Interviewer: The target is a MarR family transcriptional regulator from Hyphomicrobiales, and the binder is an 88-residue miniprotein.
Target sequence: MRSEDMKRTMTPGGEAAGKLIYEVLRLHGRLIAAGDALMADLGLSSARWQVLGTVAASGRPLTVPDLSRILGQSRQSLQRLVNEMVGDGLLRFTDNPGHRRSPFVEPTEAGRLLHVEVEARRIPWTEGIASRLGDVDTLAAVRTLARLRAVLERG
Starting binder sequence: MTEKEQLEWYKKQMKKIYKKVLYYFKFYVEKNPGLSAEKKFKYFKLLSDVEIDQFFDFNNINEKDKKLIREIYSKYLEEVKKEVEKNE

Co-folded model of the target and the binder:
């Protein structure tokens, strides 16, 4: 059976979805490496940067399970990372009376100040990316990727 | 938070999203002279949908409340649609 024959058992929509998924997988490592390089002089990995930014920008207290859902990473990995950041004085645990086993994670004053430095680097970086992409195309891609995520969360 | 307080919080958040989207919409229209009313509104709607979906995800909004929130926001969509059609 030829490779071309195998492709014809799939619809054009299935082919496009496959290409989308493959592109996301190819981008993951490059985005992590770009983030690491961007924050290198601050001593923040991409993983730490994402946690700090999420907690600092949140309008409500967040738990490790919240972070796991928001960031799409395992609870175990995030718990270890948050514990390290608490030990480094960037985050702190606060009481969560509703869920004793899941304390809230909040930034310290040092964490808030570090987040200001993070944003000073992130904003020019995303502006540089935006200048190379079309605004409508970028928003359409965000919408499509968010829908893919929702599909995977249901199934 | 009471049901009434939750509703007021949703209204406040949707107003914040509307103001943010409107800011970027005006910037987009200025950078793209000659857009039809249809294209102007499609950009506004698309950016609104992106912001609202992110609000849903970040705040873990249940399906019942998503419907309520979209209803709250629909008045802003209608206002902008009328405005862009009026100016064409």
């Amino acid at each position: 059976m030829r490779s071309e024959d195998m492709k014809r058992t799939m619809t054009p929509g299935g082919e496009a979805a496959g290409k989308l998924i493959y592109e996301v997988l190819r981008l993951h490592g490059r985005l992590i490496a770009a983030g690491d390089a961007l924050m290198a002089d601050l001593g923040l990995s991409s993983a730490r940067w994402q946690v700090l930014g999420t907690v600092a920008a949140s309008g409500r207290p967040l738990t490790v399970p919240d972070l796991s859902r928001i960031l799409g990473q395992s609870r175990q990995s995030l718990q270890r990372l948050v514990n390290e950041m608490v030990g480094d004085g960037l985050l702190r645990f606060t009481d969560n009376p509703g869920h004793r086993r899941s304390p809230f994670v909040e930034p310290t004053e040092a964490g808030r100040l570090l987040h200001v430095e993070v944003e000073a680097r992130r904003i020019p970086w995303t502006e540089g990316i935006a200048s190379r992409l079309g605004d409508v195309d970028t928003l359409a891609a965000v919408r499509t990727l968010a829908r893919l995520r929702a599909v995977l969360e249901r199934g | 938070m009471t049901e009434k307080e939750q509703l007021e919080w949703y209204k406040k958040q949707m107003k914040k999203i509307y103001k943010k989207v409107l800011y970027y919409f005006k910037f987009y229209v200025e950078k793209n002279p000659g857009l039809s009313a249809e294209k102007k509104f499609k950009y506004f709607k698309l950016l609104s949908d992106v912001e609202i979906d992110q609000f849903f995800d970040f705040n873990n909004i249940n399906e019942k409340d998503k419907k309520l929130i979209r209803e709250i926001y629909s008045k802003y969509l209608e206002e902008v649609k009328k405005e862009v059609e009026k100016n064409e």
The structures and binding effects discussed here are all computed, and none of them should be taken as a laboratory result. In the first mutant, leucine 47 to tyrosine is paired with phenylalanine 58 to tyrosine. What do the two old residues do?

Designer: Both sit on the binder's second helix. Leu47 rests against the target's Leu139. Phe58 covers the target's Ser58 and Ile70, while its backbone hydrogen-bonds to the target's Arg60. With both changes in, the mutant is predicted to bind more tightly than the start, so it becomes the incumbent. Tyr47 still meets Leu139. Tyr58 keeps the backbone hydrogen bond and Ile70 but loses Ser58. Elsewhere, the binder's Lys31 gains a salt bridge with the target's Asp135, an attraction between opposite charges that may help. The prediction doesn't say which change matters more.

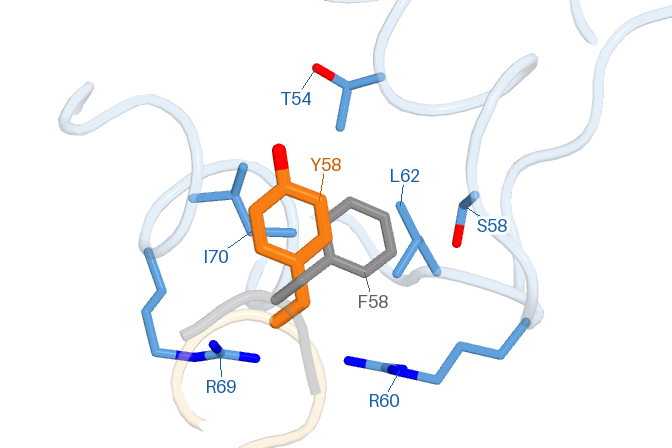
The binder's phenylalanine 58 to tyrosine, with the old side chain in gray, the new one in orange and target residues including Ser58, Arg60 and Ile70 in blue. In every panel, a dashed line is a polar contact in that particular model; a bond that most other predictions lack is treated as absent in the text.

Interviewer: Now three neighbors on helix 2 change together: tyrosine 47 to histidine, aspartate 49 to threonine, and valine 50 to isoleucine. What is at stake there?

Designer: In the incumbent, Tyr47 lies on the target's Leu139, Asp49 both touches and forms a salt bridge with the target's Arg143, and Val50 meets the target's Val142. Computed binding goes down, and the incumbent stays. His47 still reaches Leu139, and Ile50 even adds Leu139 and Arg143 to its contacts. Thr49 still touches Arg143, but having no charge it can't keep the salt bridge. That loss is a plausible reason, though the three changes aren't separated.

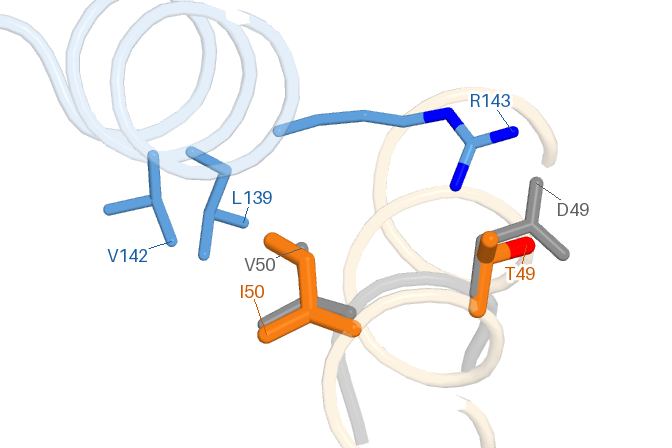
The binder's valine 50 to isoleucine and aspartate 49 to threonine, beside the target's Leu139, Val142 and Arg143.

Interviewer: What about leucine 46 to methionine, valine 50 to tryptophan and aspartate 57 to tryptophan, all in one mutant?

Designer: Leu46, on helix 2, nestles among the target's Val136, Leu139, Ala140 and Arg143. Val50 meets Val142. Asp57, near the end of the same helix, forms a salt bridge with the target's Arg149, and its backbone hydrogen-bonds to the target's Arg69. This mutant is strongly disfavored by the calculation, and the incumbent is kept. The model finds no placement it trusts, so there are no new contacts to interpret. Two bulky tryptophans may simply be too large for the space, but that is a guess about the set, not a verdict on any one change.

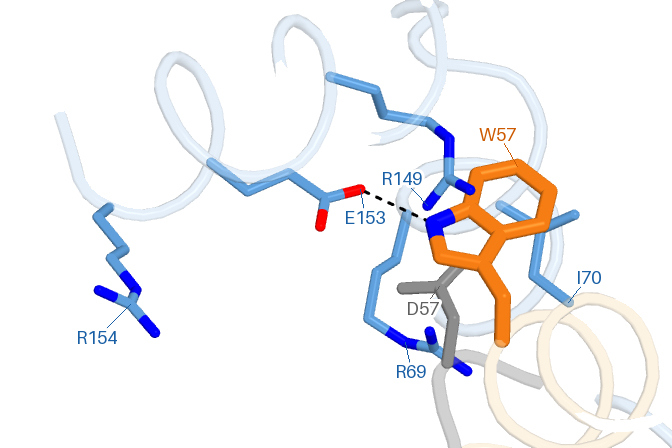
The binder's aspartate 57 to tryptophan, near the target's Arg69, Ile70, Arg149 and Glu153.

Interviewer: Suppose two tyrosines become acids: tyrosine 43 to aspartate and tyrosine 47 to glutamate.

Designer: Tyr43 is also on helix 2, lying over the target's Val136 and Leu139. Tyr47 shares Leu139 with it. The mutant is predicted to bind far more weakly, so neither change is carried forward. Again the model can't place the binder with confidence. A likely reason is that negative charges are poor partners for the oily Val136 and Leu139, but the two changes can't be told apart.

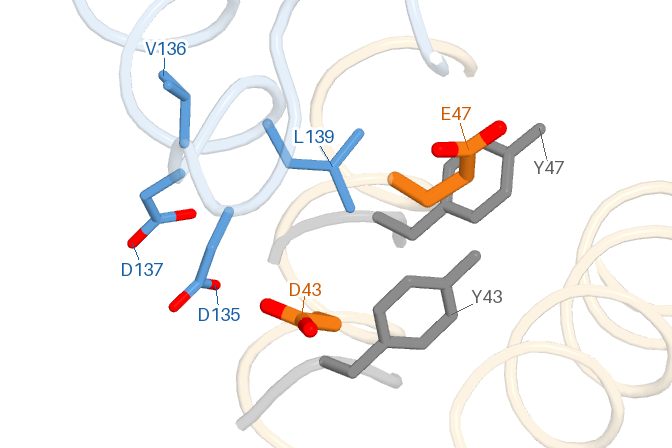
The binder's tyrosine 43 to aspartate and tyrosine 47 to glutamate, facing the target's Val136 and Leu139.

Interviewer: And a gentler change at the first of those positions, tyrosine 43 to phenylalanine, by itself?

Designer: This removes only the hydroxyl and keeps the ring that covers Val136 and Leu139. Computed binding hardly moves, and the incumbent, with Tyr43, remains. Phe43 still touches Leu139, although its contact with Val136 is no longer seen. The aromatic ring probably does most of the work here, with the hydroxyl adding little.

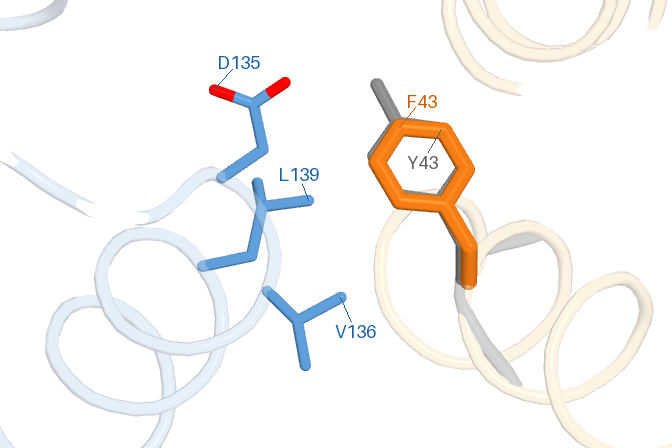
The binder's tyrosine 43 to phenylalanine, with the target's Asp135, Val136 and Leu139.

Interviewer: Aspartate 57 to leucine, alone, trades a charge for an oily side chain. What does the aspartate give up?

Designer: It gives up its salt bridge with the target's Arg149. The hydrogen bond to Arg69 comes from the binder's backbone, so it could survive the swap. The calculation favors this mutant, which becomes the new incumbent. The backbone hydrogen bond does persist, and Leu57 now covers the target's Ile70 and the side chain of Arg149. Nearby, Tyr58 picks up the target's Thr54, and Glu63 forms a salt bridge with the target's Arg154, though Lys66 also comes close to that same positive charge. The likely gain is oily contact with Ile70, which seems to outweigh the lost salt bridge.

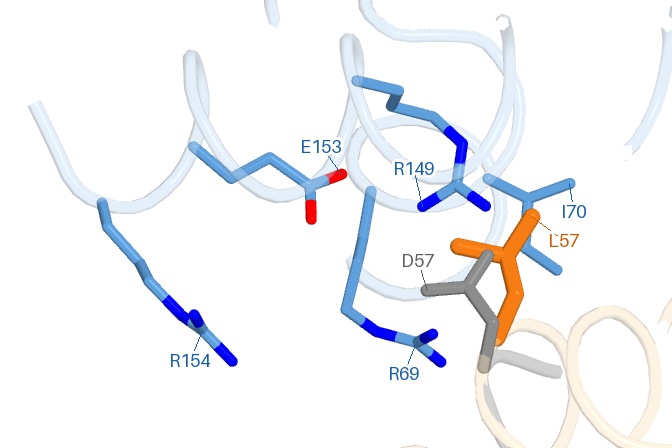
The binder's aspartate 57 to leucine, with the target's Arg69, Ile70 and Arg149.

Interviewer: The next mutant puts aspartate back, leucine 57 to aspartate, and adds tyrosine 47 to leucine and tyrosine 58 to isoleucine. Where do things stand before those changes?

Designer: Tyr47 is on Leu139. Leu57 covers Ile70 and Arg149, with its backbone bonded to Arg69. Tyr58 touches Thr54 and Ile70, and its backbone holds Arg60. With all three replaced, computed binding drops sharply, and the incumbent stands. Leu47 keeps Leu139. Asp57 recovers the salt bridge with Arg149 but also sits near the target's Glu153, a like charge. Ile58 loses both of its side-chain contacts, and its backbone now bonds to Arg69 instead of Arg60. Less oily and aromatic cover around Ile70 may explain the drop, though the blame can't be divided among the three.

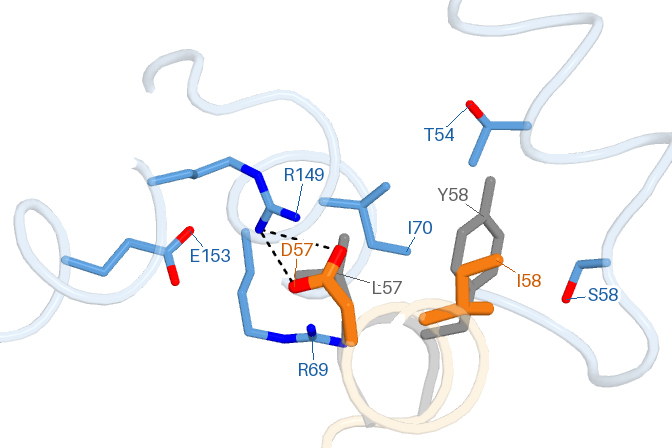
The binder's leucine 57 to aspartate and tyrosine 58 to isoleucine, around the target's Thr54, Ile70, Arg149 and Glu153.

Interviewer: Here is another triple: aspartate 49 to glutamate on helix 2, with isoleucine 61 to proline and asparagine 62 to serine in the loop that follows.

Designer: Asp49 holds the target's Arg143 through contact and a salt bridge. Ile61 and Asn62 have no lasting contact with the target. This mutant is predicted to bind more tightly, so all three changes are carried into a new incumbent. Glu49 keeps both the touch and the salt bridge. Pro61 and Ser62 still don't reach the target, and Glu63 and Lys66 move out of range of Arg154. The contacts don't explain the gain, and nothing shows which change brings it.

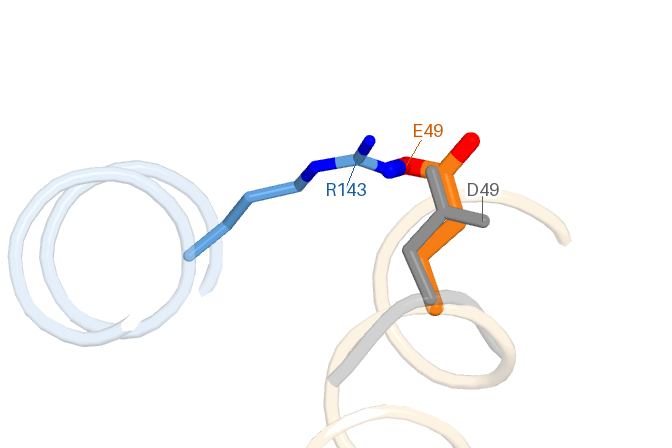
The binder's aspartate 49 to glutamate, opposite the target's Arg143.

Interviewer: Moving to helix 1, what does tyrosine 28 to arginine do when it comes with lysine 42 to phenylalanine on helix 2?

Designer: Tyr28 lies against the target's Asp135 and Val136, while Lys42 only grazes Val136. The pair is heavily disfavored by the calculation, and the incumbent is unchanged. That happens even though Arg28 forms salt bridges with the target's Asp135 and Asp137 and still touches Val136. Phe42 finds no partner. The surroundings shift as well: Tyr24 reaches Leu139 and Tyr47 hydrogen-bonds to Asp137, but Tyr43 loses Val136 and Leu139, and Leu46 loses Leu139. The new charge pairs probably don't repay that lost oily contact, though two changes are mixed here.

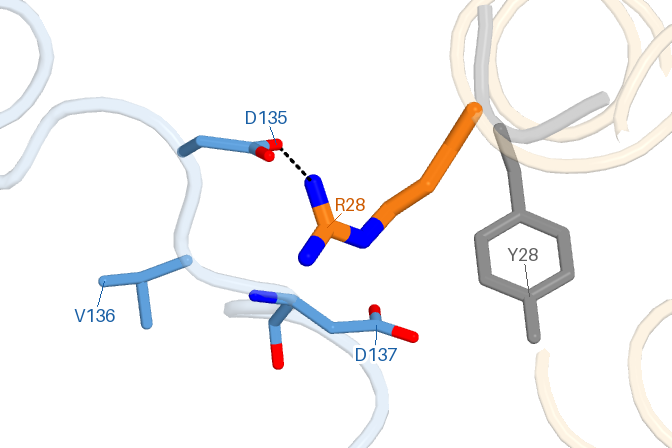
The binder's tyrosine 28 to arginine, with the target's Asp135, Val136 and Asp137.

Interviewer: Then tyrosine 47 to valine with tyrosine 58 to histidine. What do those tyrosines cover in the current incumbent?

Designer: Tyr47 covers Leu139, and Tyr58 now spans the target's Thr54, Ser58 and Ile70. Replacing both makes predicted binding much weaker, so the tyrosines stay. Val47 still touches Leu139. His58 keeps Ile70 and gains backbone hydrogen bonds to Arg60 and Arg69, but loses Thr54 and Ser58. Tyr43 also lets go of Val136, and Val50 of Leu139. Smaller side chains that cover less of the target are a reasonable explanation for the pair, not for either one alone.

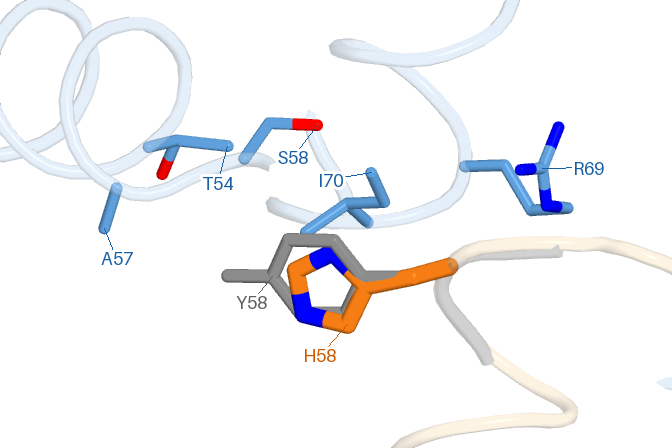
The binder's tyrosine 58 to histidine, near the target's Thr54, Ser58, Arg69 and Ile70.

Interviewer: What if two positive charges on helix 1 are reversed: lysine 11 to glutamate and lysine 15 to glutamate?

Designer: Neither lysine has a settled contact with the target. Binding is computed to be about the same, and the incumbent is retained. The two glutamates don't touch the target either, so their distance from the interface probably explains the small effect.

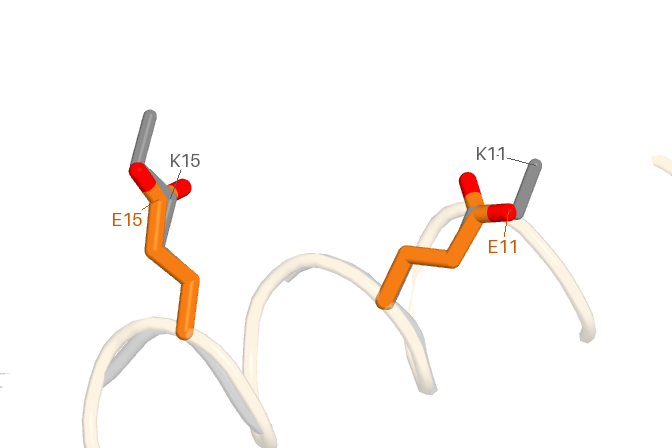
The binder's lysine 11 to glutamate and lysine 15 to glutamate, with no target residue close enough to show.

Interviewer: Valine 29 to serine on helix 1, glutamate 79 to lysine and lysine 86 to glutamate on helix 3: do any of those positions meet the target?

Designer: None does in the incumbent. The calculation sees essentially no difference with all three changed, and none is carried forward. Ser29, Lys79 and Glu86 remain out of contact, which fits the flat result.

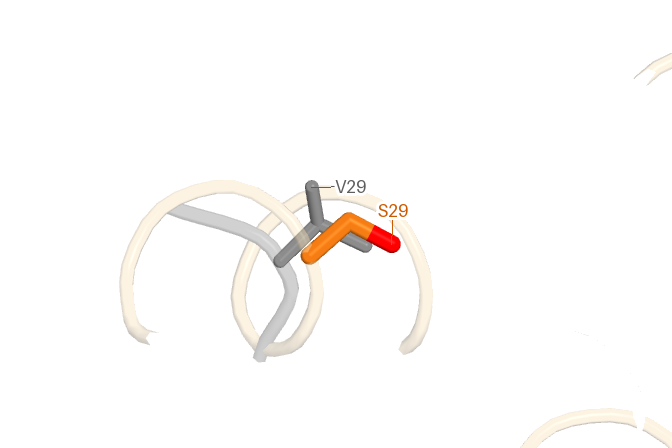
The binder's valine 29 to serine, with no target residue near enough to draw.

Interviewer: And with lysine 86 left alone, so that only valine 29 to serine and glutamate 79 to lysine remain?

Designer: The old residues are the same two, both away from the target. Predicted binding is again level with the incumbent, which stays in place. Neither new side chain reaches the target, so there is little here for the interface to feel.

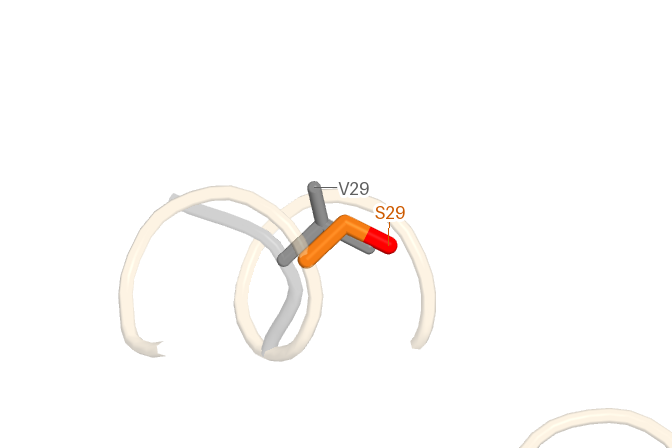
The binder's valine 29 to serine in the mutant that also carries glutamate 79 to lysine, with no target residue in range.

Interviewer: Back at the interface, leucine 46 to glutamate and tyrosine 47 to arginine put opposite charges side by side. What do they replace?

Designer: Leu46 touches Leu139, Ala140 and Arg143, and Tyr47 touches Leu139. The mutant is predicted to bind more weakly, leaving the incumbent as it was. Glu46 does form a salt bridge with Arg143, but it sits near the target's Asp137, a like charge, and gives up Leu139 and Ala140. Arg47 still lies on Leu139. Tyr28 and Tyr43 both lose Val136. Charge seems a poor trade for oily cover here, although the two changes come together.

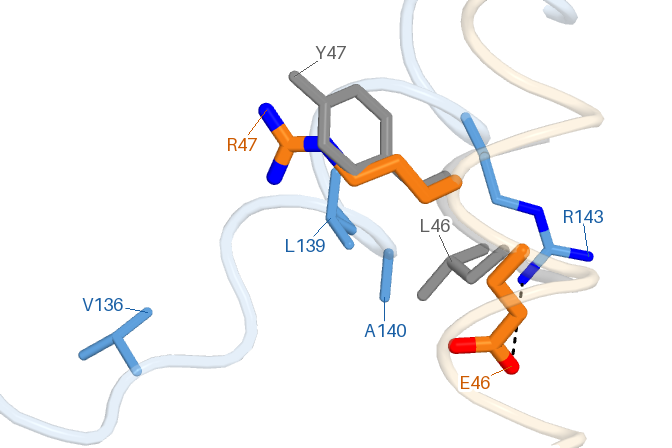
The binder's leucine 46 to glutamate and tyrosine 47 to arginine, with the target's Leu139, Ala140 and Arg143.

Interviewer: Leucine 57 to alanine, alone, stays nonpolar but cuts the side chain short. What could it lose?

Designer: It could lose the cover over Ile70 and Arg149; the backbone hydrogen bond to Arg69 doesn't need the side chain. Computed binding goes down, and leucine is kept. Ala57 retains the backbone bond but touches neither Ile70 nor Arg149, and a new backbone hydrogen bond from Tyr58 to Arg69 doesn't make up for it. Because this change stands alone, the drop belongs to it, and the shorter side chain is the likely reason.

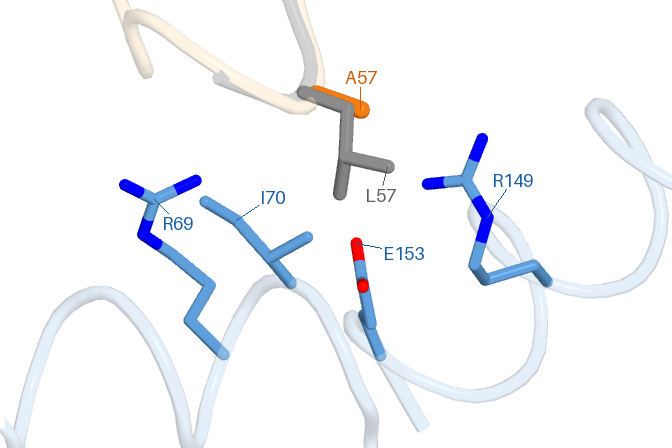
The binder's leucine 57 to alanine, with the target's Arg69, Ile70 and Arg149.

Interviewer: Does the hydroxyl count at the neighboring position, in tyrosine 58 to phenylalanine?

Designer: Tyr58 lies across Thr54, Ser58 and Ile70. Without its hydroxyl, the mutant is rated about equal to the incumbent, which keeps its tyrosine. Phe58 touches the same three target residues, so the ring, not the hydroxyl, probably carries this contact.

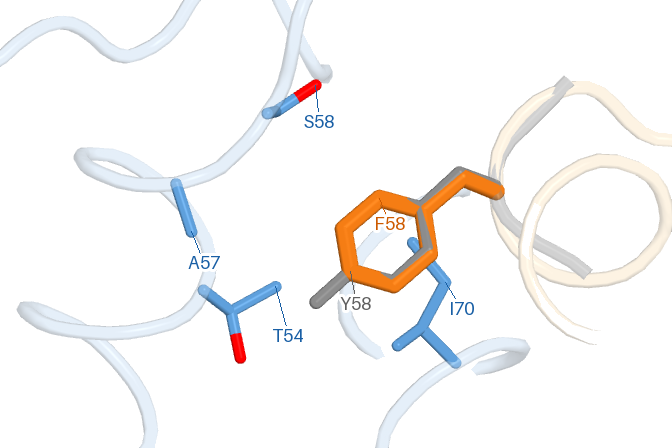
The binder's tyrosine 58 to phenylalanine, over the target's Thr54, Ser58 and Ile70.

Interviewer: Tyrosine 28 to aspartate tests helix 1 again, this time without a partner change.

Designer: Tyr28 still covers Asp135 and Val136 in the incumbent. The aspartate mutant is predicted to bind far more weakly and isn't adopted. Asp28 touches nothing on the target. Tyr43 loses Val136 and Leu139, and Val50 loses Arg143. A negative charge facing the target's own Asp135 is a likely problem, along with the loss of the aromatic ring.

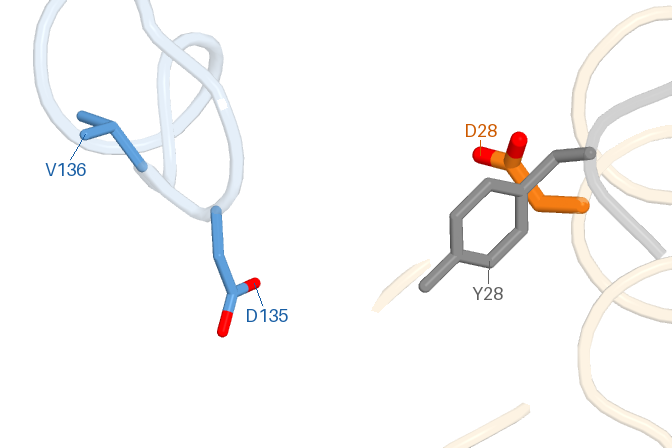
The binder's tyrosine 28 to aspartate, opposite the target's Asp135 and Val136.

Interviewer: And leucine 46 to arginine, also on its own?

Designer: Leu46 sits against Leu139, Ala140 and Arg143. The arginine mutant is disfavored by the calculation, so leucine remains. Arg46 gains a salt bridge with Asp137 and keeps Leu139 and Ala140, but no longer touches Arg143. Tyr28 and Tyr43 lose Val136, and Val50 loses Leu139. As with glutamate here, a new salt bridge doesn't seem to repay the loss of an oily side chain.

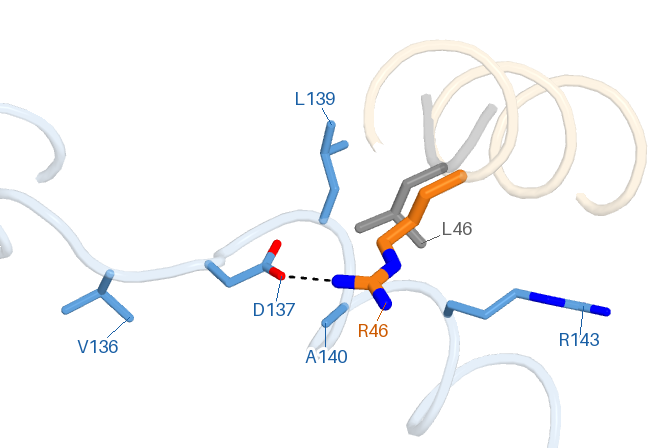
The binder's leucine 46 to arginine, with the target's Asp137, Leu139, Ala140 and Arg143.

Interviewer: Which design is in front after all of that?

Designer: It is the mutant that brought in Glu49, Pro61 and Ser62, on top of Tyr47, Tyr58 and Leu57. It is predicted to bind far more tightly than the start, with a confidently modelled interface.
Final binder sequence: MTEKEQLEWYKKQMKKIYKKVLYYFKFYVEKNPGLSAEKKFKYFKLYSEVEIDQFFLYNNPSEKDKKLIREIYSKYLEEVKKEVEKNE

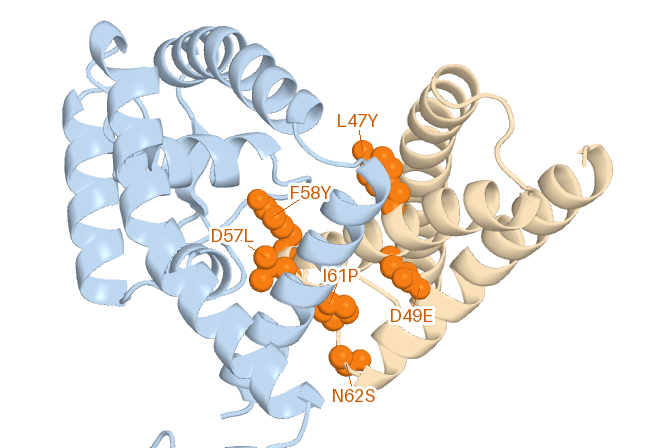
The whole final complex, with the target in pale blue, the binder in pale orange and the side chains that differ from the start as orange spheres.

Interviewer: So what does this target want from a binder?

Designer: The predictions favor an oily, aromatic face on helix 2, supported by helix 1 and framed by a few charges. Against the target's Val136 and Leu139, position 43 wants an aromatic ring, and tyrosine and phenylalanine serve about equally. Position 28 favors tyrosine: aspartate alone is strongly disfavored, and arginine fares badly too, though only alongside another change. Position 46 wants leucine, since arginine alone weakens predicted binding and glutamate does so in company.

At position 57, leucine beats both aspartate and alanine in single changes, so it pays to fill the space over Ile70 and Arg149. At 58, either tyrosine or phenylalanine covers Thr54, Ser58 and Ile70; isoleucine and histidine appear only in weaker combinations.

Other lessons are less certain. Tyrosine at 47 is the safest choice on Leu139, but every change there came with others. An acid at 49 suits Arg143, and valine at 50 is sensible, again without isolated tests of the alternatives. Lys31 pairs with Asp135 but was never varied.

What to avoid is putting charge where oily contact is needed, even when it promises a new salt bridge, and placing acids near Asp135 and Asp137. Changes at 11, 15, 29, 79 and 86, away from the target, make little predicted difference, so effort is better spent on the contact face.